User: The target is the molybdopterin synthase sulfur carrier subunit from Geobacteraceae.

Target sequence: MQIKVKLYASLRRQKFDEADWEITPDQKIASIVEQLGLARQDVGTVLVNGLHAGWDETVADGDVVSLLPRMGGG

Starting nanobody: EVQLVESGGGLVKPGGSLRLSCAASGFTFSTYYMAWFRQAPGKEREFVSAITSLGNTSYADSVKGRFTISRDNAKNSLYLQMNSLRAEDTAVYYCAASYVDSSGSDQNYWGQGTLVTVSS

Predicted structure:
Amino acid sequence: MQIKVKLYASLRRQKFDEADWEITPDQKIASIVEQLGLARQDVGTVLVNGLHAGWDETVADGDVVSLLPRMGGG
Amino acid sequence: EVQLVESGGGLVKPGGSLRLSCAASGFTFSTYYMAWFRQAPGKEREFVSAITSLGNTSYADSVKGRFTISRDNAKNSLYLQMNSLRAEDTAVYYCAASYVDSSGSDQNYWGQGTLVTVSS
Repeated sequence: MQIKVKLYASLRRQKFDEADWEITPDQKIASIVEQLGLARQDVGTVLVNGLHAGWDETVADGDVVSLLPRMGGG
Repeated sequence: EVQLVESGGGLVKPGGSLRLSCAASGFTFSTYYMAWFRQAPGKEREFVSAITSLGNTSYADSVKGRFTISRDNAKNSLYLQMNSLRAEDTAVYYCAASYVDSSGSDQNYWGQGTLVTVSS
């Protein structure tokens, strides 16, 4: 199945800004983040199709997953 | 010591094919996100393709349908099969590796690159 992954700010380092990914079905968001070589502690917000999503949620074909970093400073 | 060594670059005519290899050592290859980037003269390095530890793949739009990324975890090797090459594919191609360990520390590495020239 295919999803689009968007990486913001520091999460783009040595990766991509946005890209289409062929993903095996039934993967959790946590698995997608980890296999991209990203630490969960560096991700502040996960959006699926613009709505907040949790680590244990799965994705569907055609989903747009946005990963935003934790904001530094207060 | 982590090493990524690219090979397989060369001169090829438009429409031709090349297969790039990246030999990896000094880390547990099977757990890493692996990617190819390229940098043409006077341009910024750009994403070409990536493959995750679970075999999920991504391609830049400019190479979809022409390039195929693969990995052989038994040989600690990453590959890029490049078909239907065009002049705009001329660049230095880089192998990249990324991993996050259990402490949350990012491990990010680059190879030295291999030159691909597509010219009549």

Expert: Every structure and binding outcome here is a prediction from modeled target–binder complexes, not a measurement.

User: What happens with N to L at position 108, in the binder's CDR3?

Expert: This change is expected to hurt badly. N108 rests against target Q14, and with leucine the binder has no reliable placement. The two side chains are similar in size, so the polar amide may be what suits the neighboring glutamine.

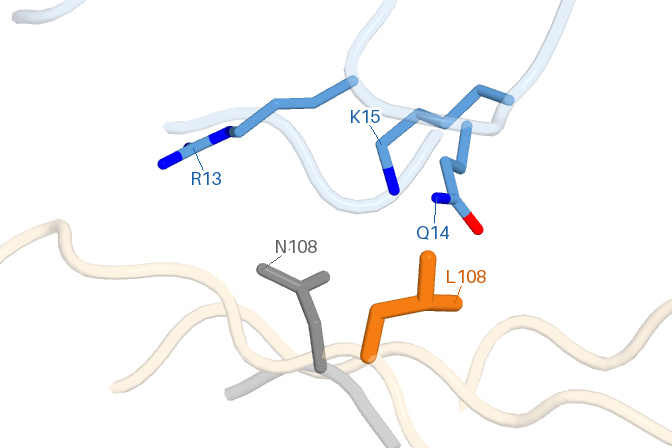
N to L at position 108, with the old side chain gray, the new one orange and target R13, Q14 and K15 blue. The close-ups each come from a single predicted structure, whose polar contacts are dashed; the discussion ignores those that don't recur across predictions.

User: What about L to W at position 54, in CDR2?

Expert: It is expected to hurt. L54 lies against Q35 on a target helix, while the tryptophan candidate cannot be positioned with confidence. The large ring may fit this spot less well.

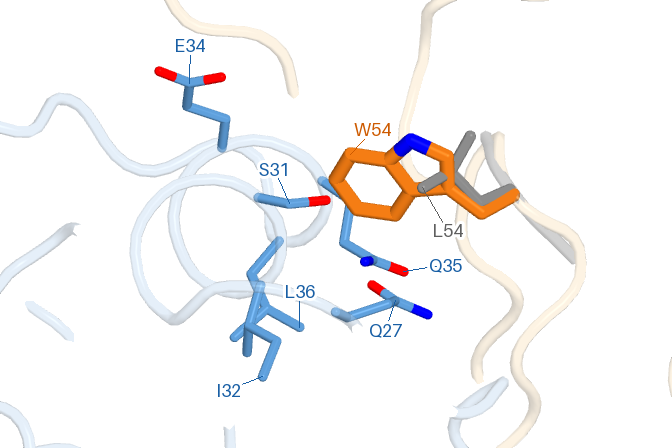
L to W at position 54, overlaid on the earlier pose near target Q27, S31 and Q35.

User: And S to T at position 53, next door?

Expert: That is also expected to hurt. S53 only grazes target Q35, yet threonine leaves the binding arrangement uncertain. So faint a contact does not explain the loss.

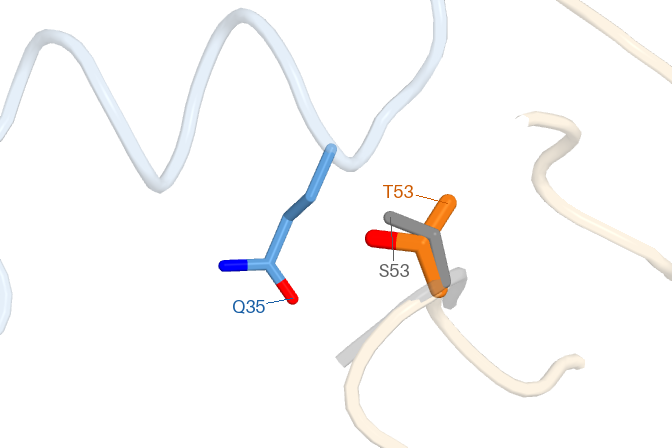
S to T at position 53, overlaid on the earlier pose beside target Q35.

User: How does L to T at position 54 fare?

Expert: The prediction is that it hurts a great deal. No dependable complex emerges to compare with leucine's packing on target Q35. Threonine is shorter and more polar, and probably covers that side chain poorly.

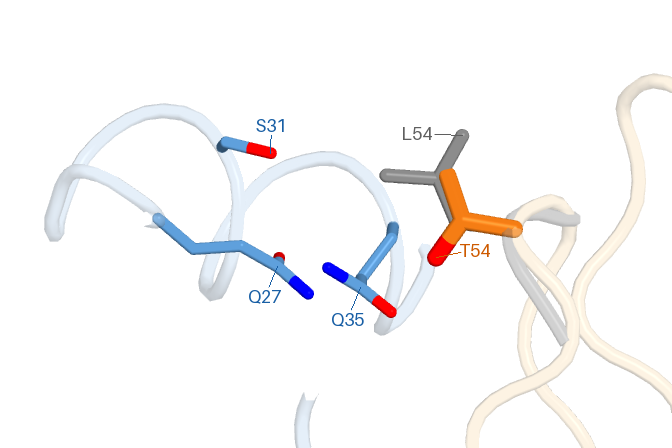
L to T at position 54, set on the earlier pose with target Q27, S31 and Q35.

User: In CDR1, what does Y to I at position 33 do?

Expert: It is expected to hurt severely. Y33 spans target K15, W21 and L36, and the isoleucine candidate has no convincing placement. Isoleucine is hydrophobic, but likely lacks the ring's reach and flat face.

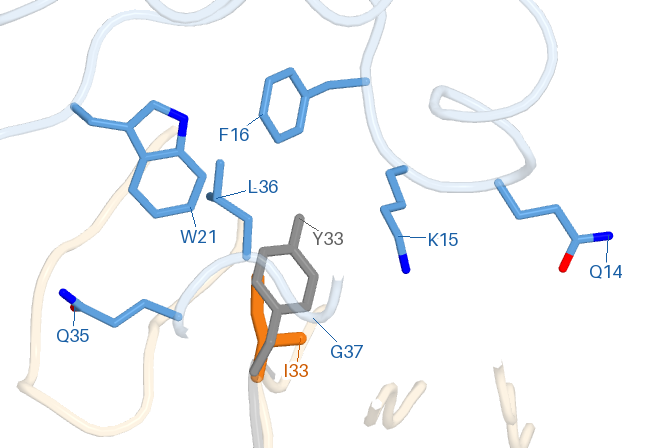
Y to I at position 33, with target K15, W21 and L36.

User: What about V to W at position 100, in CDR3?

Expert: Expect it to hurt considerably. V100 sits against the target loop of G37, L38 and A39, and with tryptophan the pose is unresolved. A compact side chain may lie along this loop more easily.

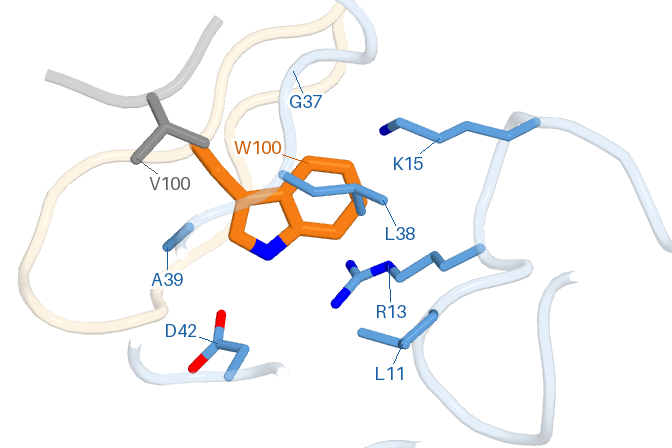
V to W at position 100, superimposed on the earlier pose by target G37, L38 and A39.

User: And Y to E at position 99?

Expert: Glutamate is expected to hurt sharply. Y99, in CDR3, only brushes target G37, and this candidate yields no trustworthy complex. The new negative charge could be unwelcome, but the contacts do not show why.

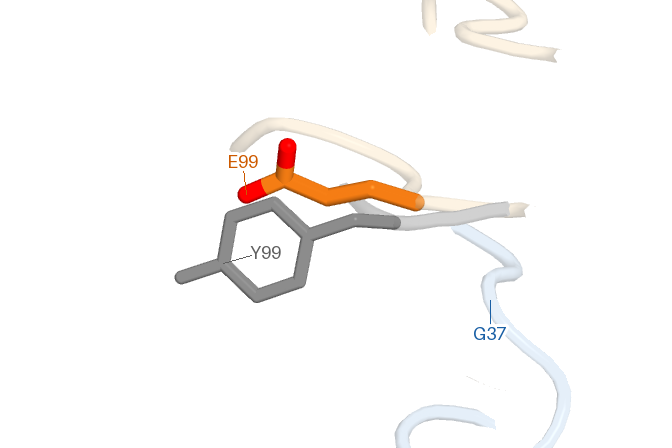
Y to E at position 99, overlaid on the earlier pose near target G37.

User: What does Y to R at position 33 give?

Expert: It is expected to hurt greatly. Tyrosine's contacts with target K15, W21 and L36 give way to an uncertain pose. Arginine would bring positive charge to a largely hydrophobic patch beside a lysine, a plausible mismatch.

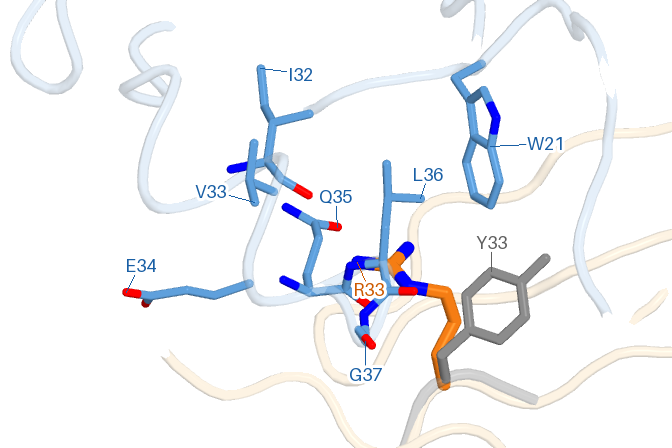
Y to R at position 33, set on the earlier pose near target W21, Q35 and L36.

User: How about S to W at position 98, in CDR3?

Expert: This one is expected to hurt a lot. S98 hydrogen-bonds to target K15, whereas the tryptophan candidate finds no clear position. Either the lost hydroxyl or the added bulk could be responsible.

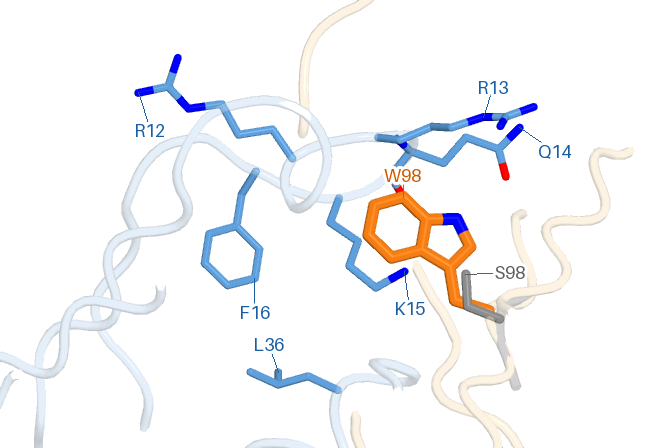
S to W at position 98, superimposed on the earlier pose by target Q14, K15 and F16.

User: What happens with L to G at position 54?

Expert: Glycine is expected to hurt badly. It removes the side chain that meets target Q35, and the placement becomes unreliable. With tryptophan and threonine also losing, a medium-sized hydrophobic residue seems to fit best.

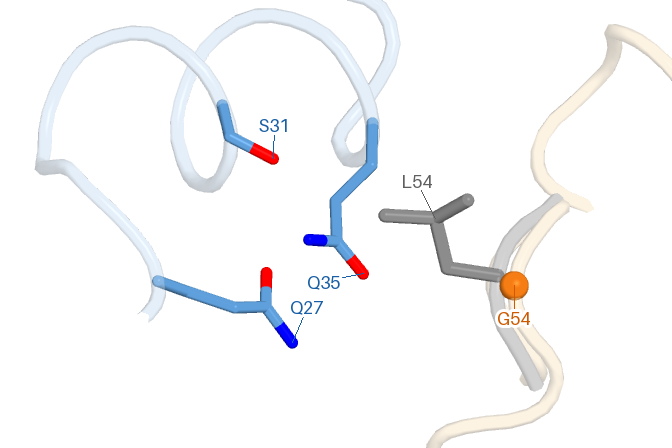
L to G at position 54, overlaid on the earlier pose with target Q27, S31 and Q35.

User: And S to W at position 58, in CDR2?

Expert: That is expected to hurt heavily, so the starting sequence remains the best design so far. S58 hydrogen-bonds to the backbone of target D20 and touches target W21. Tryptophan gives no credible pose, perhaps for lack of room so near the target strand.

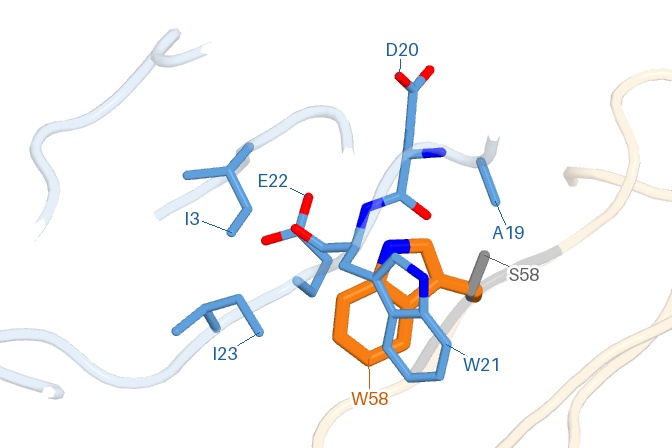
S to W at position 58, set on the earlier pose along target D20, W21 and E22.

User: What about S to A at position 58?

Expert: Alanine is expected to help, and it is carried forward in the best design so far. A58 gives up the hydrogen bond to target D20 but still meets target W21. That bond appears dispensable, and a small nonpolar group may suit the ring better than a hydroxyl, which is costly to take out of water.

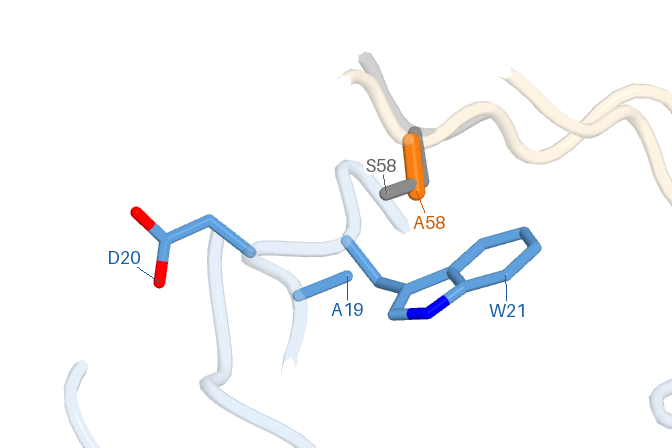
S to A at position 58, with target A19, D20 and W21.

User: On that design, what does A to R at position 50 do?

Expert: It is expected to hurt severely. A50, in CDR2, also lies against target W21, and arginine leaves the binder without a definite placement. A long, charged side chain probably cannot fit where a methyl group sits.

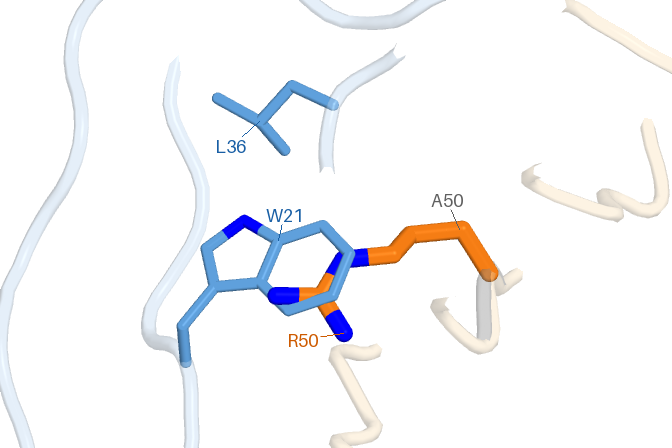
A to R at position 50, overlaid on the earlier pose near target W21 and L36.

User: How does N to F at position 56, in CDR2, fare?

Expert: This change is expected to help, and F56 joins A58 in the best design so far. Beforehand, N56 touches target W21 and I23 and hydrogen-bonds to target Q35. Phenylalanine loses that bond, but keeps the packing and extends it to target T24, Q27 and Q35. Binder S53 and the backbone of binder L54 also gain hydrogen bonds to Q35. The benefit plausibly comes from the ring covering more surface while its neighbors satisfy the glutamine.

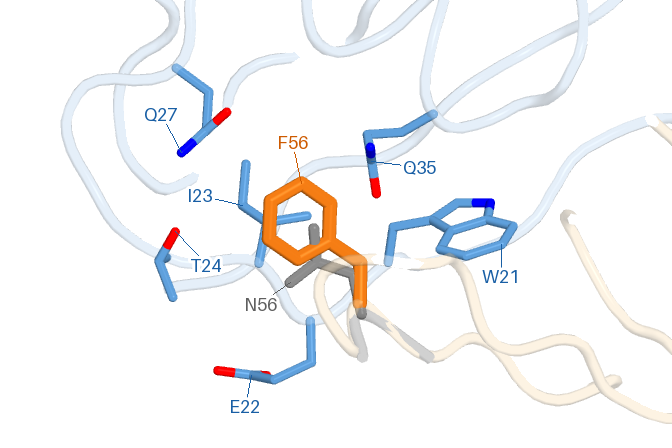
N to F at position 56, with target W21, I23, T24, Q27 and Q35.

User: What about Y to L at position 33?

Expert: Leucine is expected to hurt greatly. It keeps the contact with target L36 but loses those with K15 and W21, and binder F37 comes away from target Q14. Together with isoleucine and arginine, this suggests that tyrosine's broad ring is needed to bridge the patch.

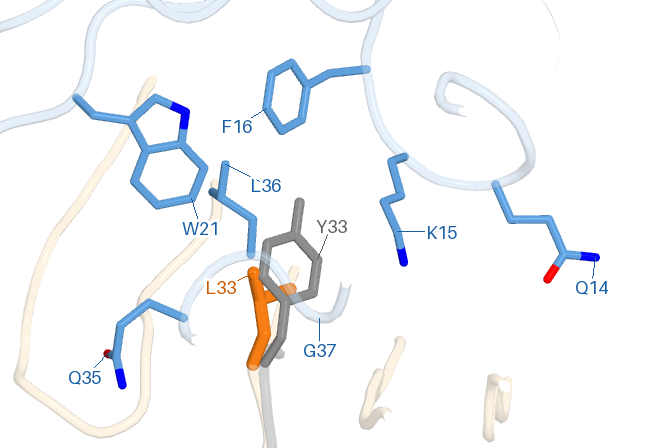
Y to L at position 33, with target Q14, K15, W21 and L36.

User: And Y to G at position 99?

Expert: It is expected to help, so the best design so far now carries G99 too. Y99 has no stable target contact at this stage, G99 merely skims target G37, and binder V100 stops packing against G37. These contacts do not explain the gain. Glycine may let CDR3 bend more comfortably, since removing the ring in favor of glutamate brings no benefit.

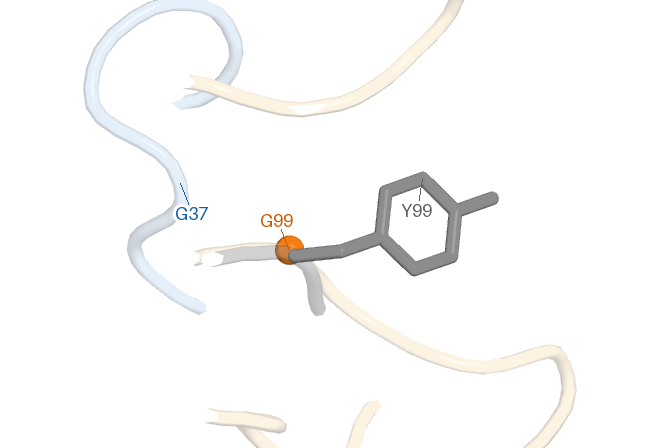
Y to G at position 99, beside target G37.

User: With those changes in place, what does N to L at position 108 do?

Expert: Again it is expected to hurt badly, and N108 stays. Leucine touches target Q14 as asparagine does, and binder D106 even gains a salt bridge to target R13, so the contacts leave the loss unexplained. Losing in both backgrounds suggests a preference for the amide.

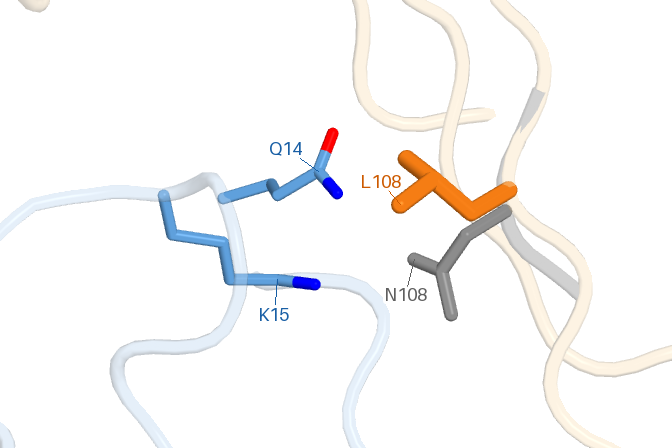
N to L at position 108, with target Q14 and K15.

User: Which design is best overall?

Expert: It combines S to A at position 58, N to F at position 56 and Y to G at position 99. Together they are expected to help greatly relative to the start, though confidence in the modeled interface is moderate.

Final sequence: EVQLVESGGGLVKPGGSLRLSCAASGFTFSTYYMAWFRQAPGKEREFVSAITSLGFTAYADSVKGRFTISRDNAKNSLYLQMNSLRAEDTAVYYCAASGVDSSGSDQNYWGQGTLVTVSS

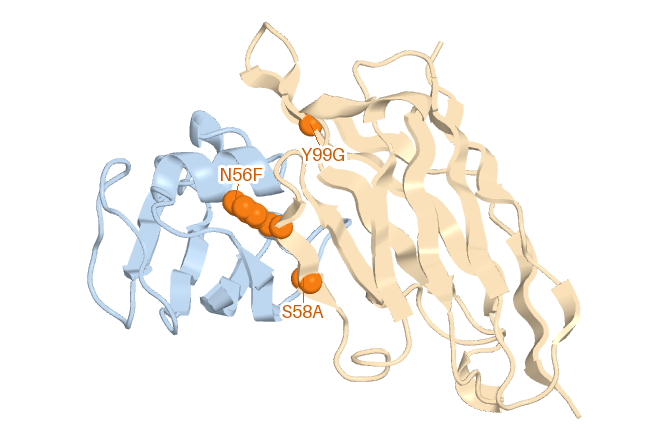
The final complex, with the target pale blue, the binder pale orange and the side chains that differ from the start as orange spheres.

User: What does this target want from a binder?

Expert: The predictions favor nonpolar cover around target W21, with aromatic rings at binder Y33 and F56 and small side chains at A50 and A58. At target Q35 they favor a mid-sized hydrophobic residue, binder L54, along with hydrogen bonds from T52, S53 and the L54 backbone. In CDR3 they prefer glycine at 99, compact valine at 100 against target A39, and asparagine at 108 against target Q14.

Other modeled contacts go untested. Binder framework residues F37, F47 and W110 cover the target loop from Q14 to F16, binder T57 pairs backbones with target E22, and binder K64 forms a salt bridge with target D20.

On the binder, the predictions argue against tryptophan at 54, 58, 98 or 100, arginine at 33 or 50, and glutamate at 99. They also disfavor aliphatic replacements at 33, smaller residues at 54, threonine at 53 and leucine at 108. Among these candidates, added bulk is favored only at 56, where a ring can spread across the target's surface.